Designing a minibinder against a Lachnospiraceae DUF4367 domain-containing protein

This site on a DUF4367 domain-containing protein from Lachnospiraceae poses a mixed chemical problem: strand backbone needs hydrogen-bond partners, while greasy side chains lie among charges of both signs.

Target sequence: MYKKGMVIFCVVLMLMGCKAANQAEESVSLESSIAISKDDFLEEMKEMFEQSDNTFSYEDANKSILEGERVNITLNDSENMQVYIYESSDKAIEDAKRISLDGFSYTKSEGDEGMTTTIDWIDNPHFYKIQNIMILYLGNDETILDILSDSFGEQIAGS

Starting 64-residue minibinder: VEEVIFEVDFQGKAKVYVYDDRVRVEFFDPDGGAPMTMTWRGPNPEKLEEYIEEAVEYLEEVYQ

A model of the two together, with the target as the first chain:
Amino acid sequence: MYKKGMVIFCVVLMLMGCKAANQAEESVSLESSIAISKDDFLEEMKEMFEQSDNTFSYEDANKSILEGERVNITLNDSENMQVYIYESSDKAIEDAKRISLDGFSYTKSEGDEGMTTTIDWIDNPHFYKIQNIMILYLGNDETILDILSDSFGEQIAGS
Amino acid sequence: VEEVIFEVDFQGKAKVYVYDDRVRVEFFDPDGGAPMTMTWRGPNPEKLEEYIEEAVEYLEEVYQ
């Protein structure tokens, strides 16, 4: 039963103390001004996927072409995800704008010059974003895609 | 249409192609598992040397 998954996820992400126990709307406002902790987010993802009978492991990775701090995730020893953690929501938004709608290129421009990267992902990319975090899923598993869209909303780029 | 002026092999791992107006790098992201093609381009021909330096620095970081 996931019809309230986004609301529940937002509340769980803000449980770093007993701050907004009485008003969800005011807690959401505070959440929008605070960056989500890398460790808290990864533990929440782990719990979410393990409750759906998935194995979930993660390991820090070298920086990608994307500017966020990269973490590689393996689901069920076979499905691959990457998480990118940014200092702020604004930084994540800025980087997300650089990703093509189909998810296969990344462009940084400054005036008349720039750098464009074409990425030949080994499977179909699906990008999601929540606050200061970007998630990339490489694959087509409908159960994983449903979990991601229910939790994080419509993908922002991908095929 | 454009011809490569100069080509450099980076440690057997990546190729750097230099044109008169851009630098193109072909490499494999070892942690992301994807082939990548990066291109630096701009209107100022003096920047070409700067693009080469940026490309090499990036590859050194990737393949450390």

All structures and binding outcomes here are computed estimates, not measurements. Each step makes swaps in the incumbent, the best design so far. Residues belong to the binder unless marked as the target's.

1. In the helix, K47 forms a salt bridge with target E113, and V62 grazes target N62. Is K47→R + V62→A harmful or helpful? Prediction: Helpful; this becomes the incumbent. R47 keeps the bridge and also rests against target E113, while A62 brushes target N62 and K63. Arginine's broader charged group may suit the glutamate, though neither swap is tested alone.

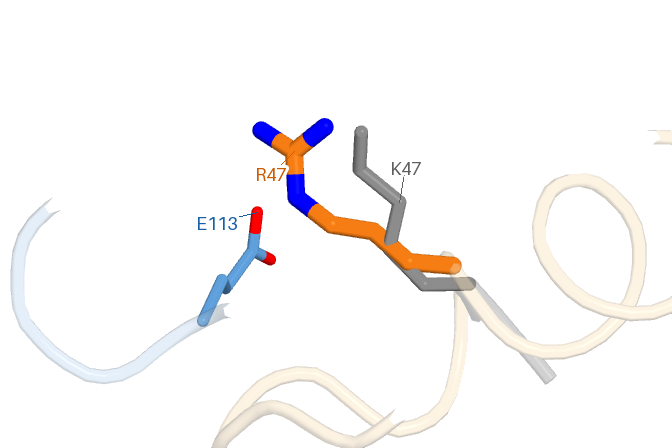
K47→R beside target E113, with the old side chain gray, the new one orange and target residues blue. Throughout, dashed lines are the polar contacts of just the one model drawn; a bond that most other predictions lack is treated as absent in the text.

2. On strand 4, G33 skims target I122 and A34 meets target W121; in the helix, Y51 hydrogen-bonds to target E113 and A62 brushes target N62 and K63. Keep or cut G33→N + A34→R + Y51→R + A62→S? Prediction: Cut; binding worsens greatly. The binder shifts, and D29 loses its bridge to target R70. Of the new residues, only R34 keeps even a slight contact, with target D120. Losing anchors on both strand and helix may be responsible.

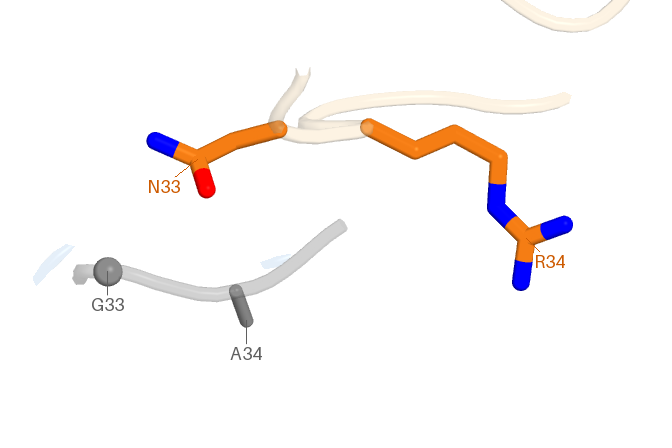
A34→R + G33→N, with the old binder overlaid on the new pose and no target residue near enough to draw.

3. R41 on strand 4 pairs backbones with target G114, and loop residue G42 grazes target D112 and E113. Does R41→S + G42→L gain or lose affinity? Prediction: It loses a great deal. No reliable placement emerges, so contacts cannot explain why. Possibly the loop needs glycine's flexibility.

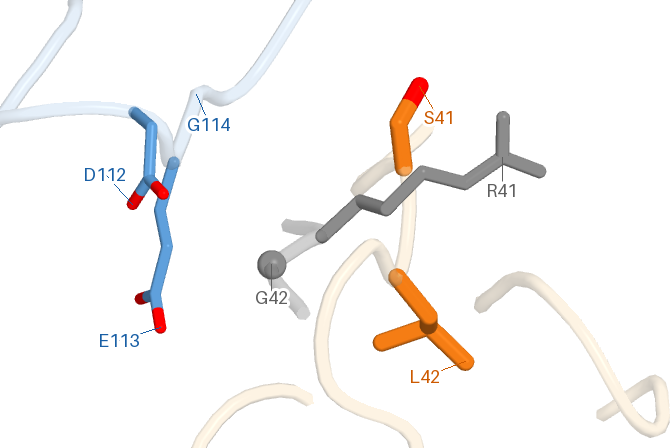
R41→S + G42→L with target D112, E113 and G114.

4. M38 on strand 4 nestles among target I65, M115 and T117, while helix residue E61 bridges to target K63. Does M38→L + E61→Y make a better binder? Prediction: No, a poorer one. In a shifted pose, L38 meets target T117 and I119, and Y61 touches target K63 without the charge pairing. Either branched leucine's fit or the missing bridge could be responsible.

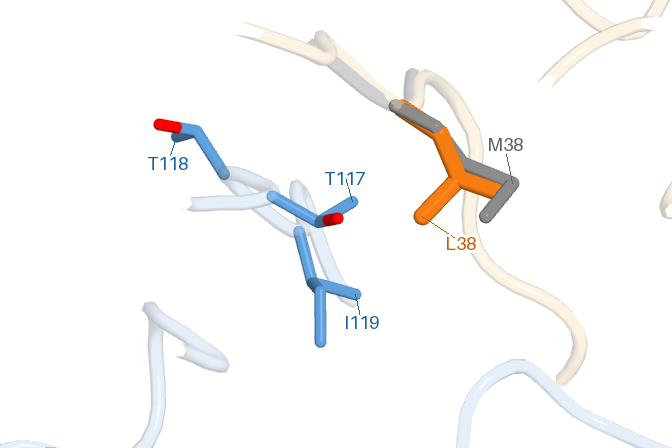
M38→L with target T117, T118 and I119, the old binder overlaid on the new pose.

5. D29 on strand 3 bridges to target R70, and loop residue G32 skims target R70 and Q82. In the helix, Y58 and E61 contact target K63, with Y58 also hydrogen-bonding to target I65's backbone. What happens with D29→H + G32→P + Y58→F + E61→A? Prediction: Binding stays put, as does the incumbent. H29 and A61 give up salt bridges, but P32 reaches target W121, F58 lies against target S64 and I65, and D31 takes over bridging target R70. Gains and losses plausibly cancel.

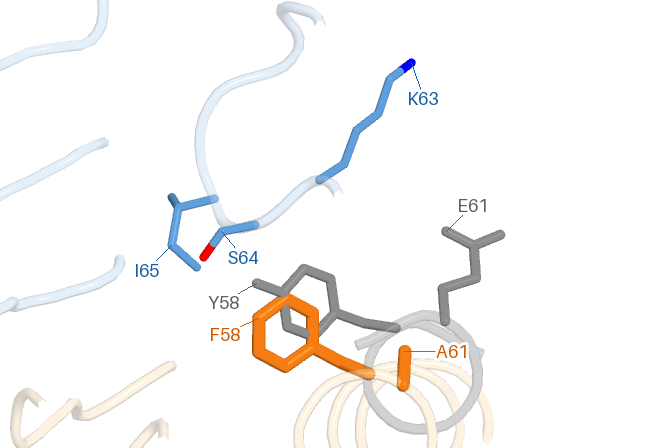
Y58→F + E61→A with target K63, S64 and I65.

6. D29 bridges to target R70, strand residues T37 and R41 pair with target T118 and G114, and loop residue N44 has no lasting contact. Which way would D29→E + T37→E + R41→H + N44→D move binding? Prediction: Downward, most likely. The bridge and pairings survive, and H41 adds hydrogen bonds to target D112 and T116, so contacts leave the decline unexplained. Added negative charge may be unwelcome beside this acidic stretch of target.

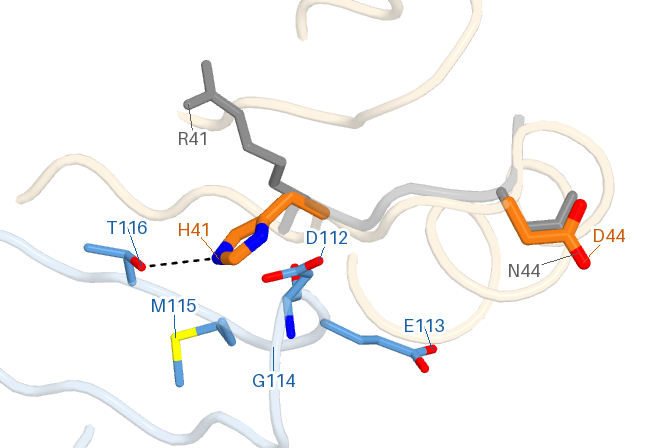
R41→H + N44→D with target D112 through T116.

7. M36 on strand 4 covers target T117 and I119, and R47 bridges to target E113. Is M36→E + R47→K harmful or helpful? Prediction: Neither; the incumbent stays. K47 holds the bridge, and E36 pairs backbones with target D120. The binder sits differently, so this says little about whether glutamate suits methionine's original niche.

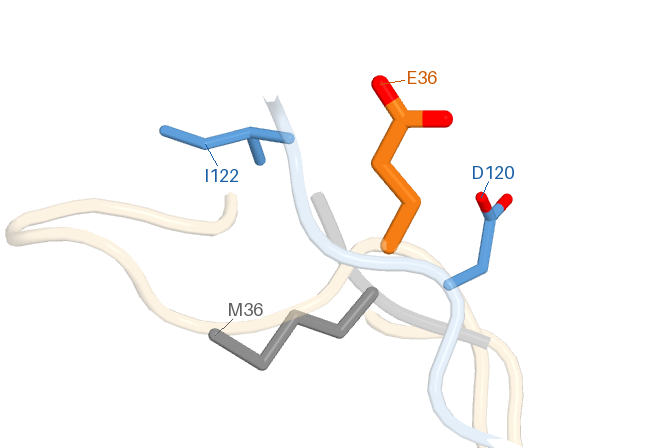
M36→E with target D120 and I122, the old binder overlaid on the new pose.

8. R41 pairs with target G114, and Y58 leans on target K63 and I65. What is the call on R41→H + Y58→K: keep, cut or indifferent? Prediction: Indifferent; binding is flat, and the incumbent remains. H41 preserves the pairing and K58 still touches target I65, although E61 loses its bridge. Lysine's long hydrocarbon stem may partly replace the ring.

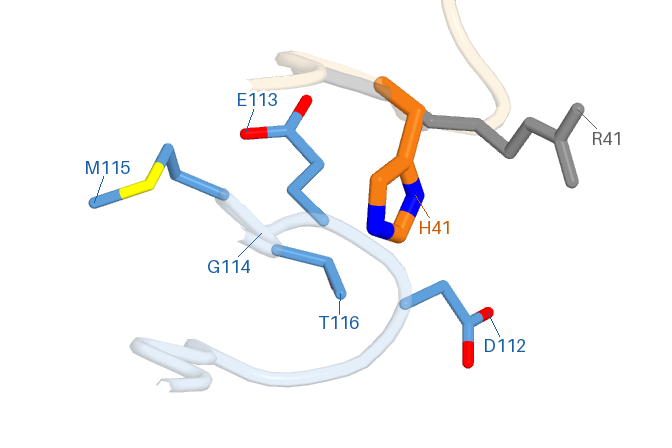
R41→H with target D112 through T116.

9. P35 on strand 4 pairs with and rests against target D120, while Y51 hydrogen-bonds to target E113. Does P35→V + Y51→F gain or lose affinity? Prediction: It loses heavily. V35 keeps the pairing, but F51 meets target M115 instead, the pose moves, and D29's bridge breaks. Step 2 also removes tyrosine's hydroxyl, suggesting that it helps position the binder.

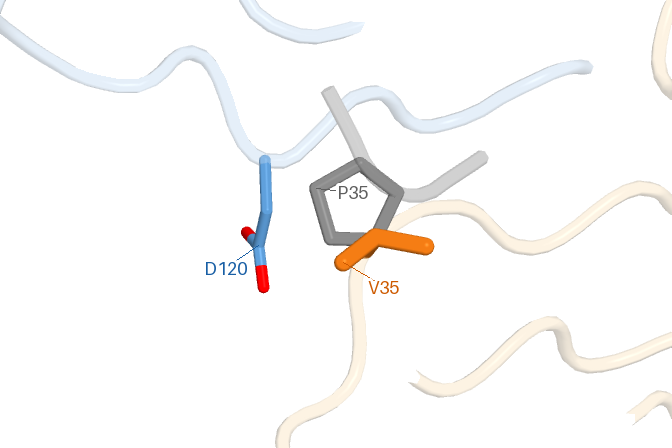
P35→V with target D120.

10. G32 lightly contacts target R70 and Q82, and Y58 lies against target K63 and I65. Does G32→A + Y58→F make a better binder? Prediction: Yes, and it becomes the incumbent. A32 reaches target W121, and D31 gains a bridge to target R70. F58 loses tyrosine's hydrogen bond but spans target K63, S64 and I65. Added nonpolar contact and a better-seated loop may both contribute.

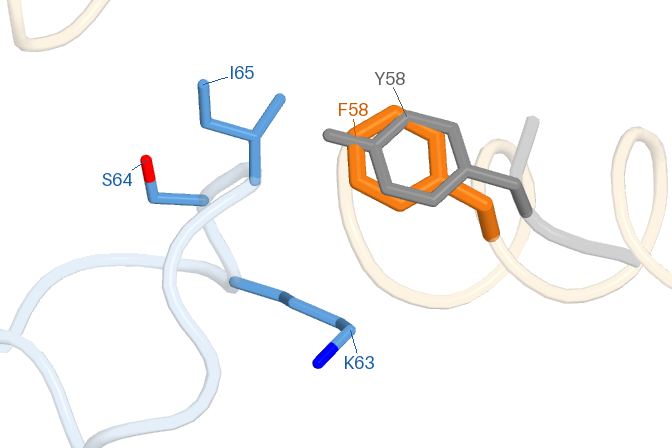
Y58→F with target K63, S64 and I65.

11. Loop residue D31 bridges to target R70, strand residues A34 and W40 touch target W121 and M115 respectively, and helix residue Y63 grazes target N62. What happens with D31→E + A34→L + W40→S + Y63→N? Prediction: Binding decreases sharply. The binder's placement is too uncertain to read contacts from. Crowding near target W121 and uncovering target M115 are possible causes.

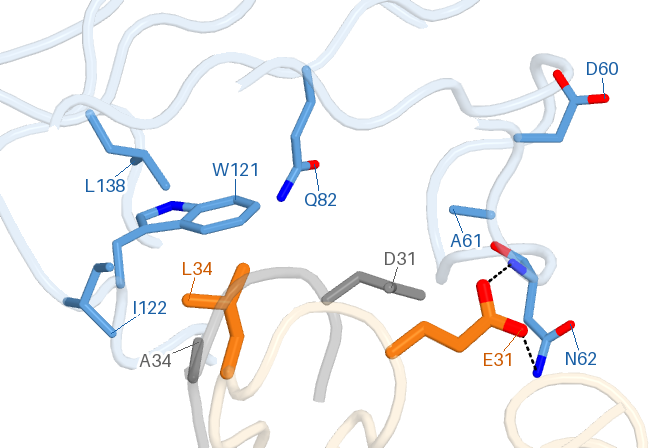
D31→E + A34→L with target residues including A61, N62, Q82 and W121.

12. A34 sits against target W121, and R41 pairs with target G114. Which way would A34→H + R41→G move binding? Prediction: Downward, most likely. H34 meets target I122, and the strand slips: G41 now pairs with target T116, and T37 with target D120. Histidine's bulk or glycine's weak strand preference may disfavor the original alignment.

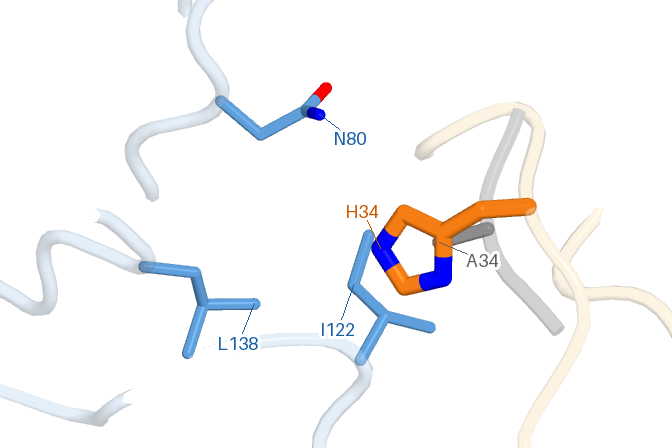
A34→H with target N80, I122 and L138, the old binder overlaid on the new pose.

13. F28 on strand 3 has no lasting contact; on strand 4, P35 and T39 pair with target D120 and T116, and W40 covers target M115. Is F28→Y + P35→A + T39→V + W40→F harmful or helpful? Prediction: Helpful; all four enter the incumbent. Both pairings and the ring contact persist, Y28 stays disengaged, and G33 gains a backbone bond with target I122. Removing proline and adding strand-friendly valine may regularize the strand, but no single swap can be credited.

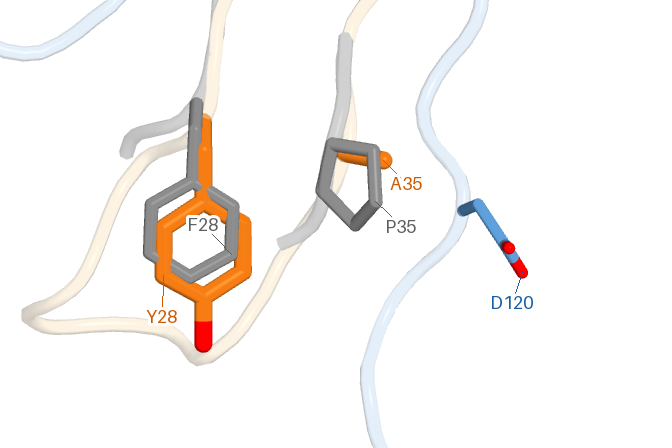
P35→A + F28→Y with target D120.

14. D29 bridges to target R70, and loop residue P43 rests against target D112 and E113. Keep or cut D29→E + P43→K? Prediction: Cut; binding worsens. E29 retains its bridge and K43 adds one to target D112, yet D31 loses a hydrogen bond to target N80. Proline's rigidity may matter, or the longer glutamate, also present in step 6, may disturb the neighboring loop.

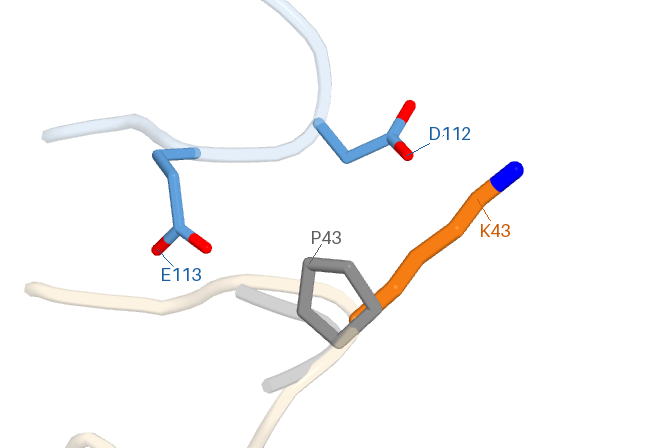
P43→K with target D112 and E113.

15. G33, T37 and V39 pair with target I122, T118 and T116, while F58 covers target S64 and I65. Does G33→A + T37→I + V39→T + F58→D gain or lose affinity? Prediction: It loses substantially. I37 and T39 stay paired, but A33 trades its backbone bond for simple contact, and D58 disengages. A short, charged aspartate probably suits the greasy target I65 poorly.

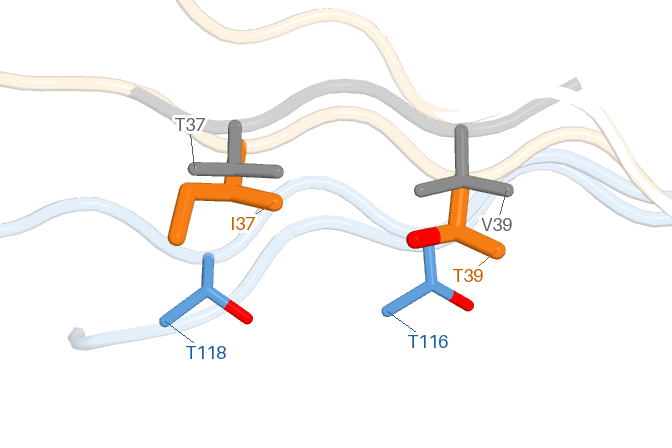
T37→I + V39→T with target T116 and T118.

16. A32 touches target W121, and F58 covers target S64 and I65. Does A32→P + F58→L make a better binder? Prediction: No, a much poorer one. P32 contacts target Q82, W121 and L138, but D31 loses its bridge to target R70, and L58 only grazes target I65. Since proline is tolerated in step 5, leucine's weaker contact, or the combination, seems the likelier cause.

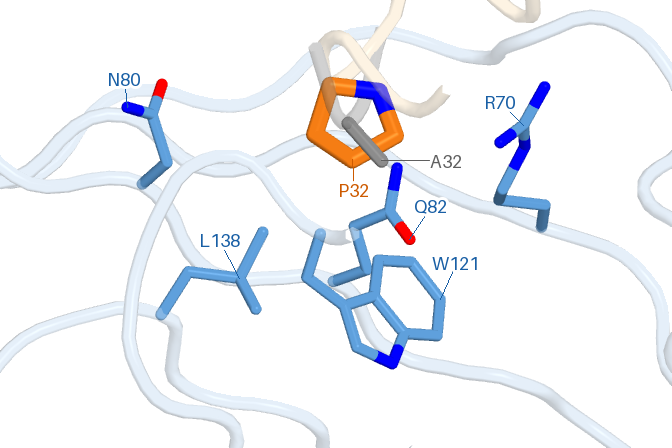
A32→P with target R70, N80, Q82, W121 and L138.

The best design comes from step 13 and is predicted to bind far better than the start, with a confidently modelled interface. It carries F28→Y + G32→A + P35→A + T39→V + W40→F + K47→R + Y58→F + V62→A.

Final sequence: VEEVIFEVDFQGKAKVYVYDDRVRVEFYDPDAGAAMTMVFRGPNPERLEEYIEEAVEFLEEAYQ

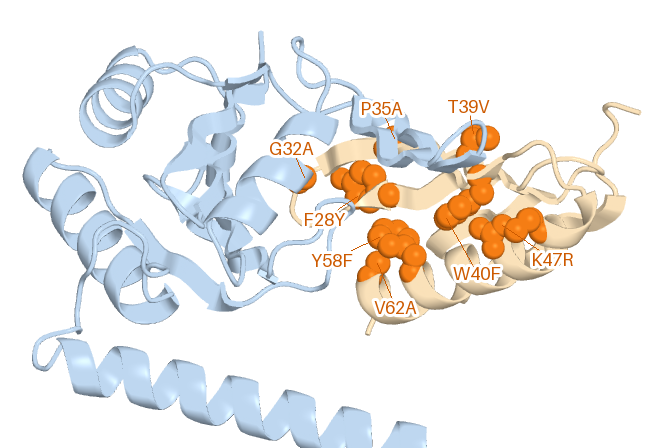
The final complex, with the target pale blue, the binder pale orange and side chains that differ from the start as orange spheres.

What does this target want? The predictions favor a binder strand that pairs through positions 33, 35, 37, 39 and 41 with the target's backbone from I122 to G114. Between these, M36, M38 and an aromatic residue at 40 cover the patch around target I65, M115, T117 and I119, while small alanines at 32 and 34 meet target W121. They also favor aspartates at 29 and 31 for target R70, a positive residue at 47 and tyrosine at 51 for target E113, and phenylalanine at 58 for target I65.

Predicted binding falls in designs with bulk at 34, glutamate at 29, leucine at 38, serine or glycine at 41, aspartate or leucine at 58, or a replacement for Y51. Each of these comes with other swaps, so they are choices to avoid provisionally rather than proven causes.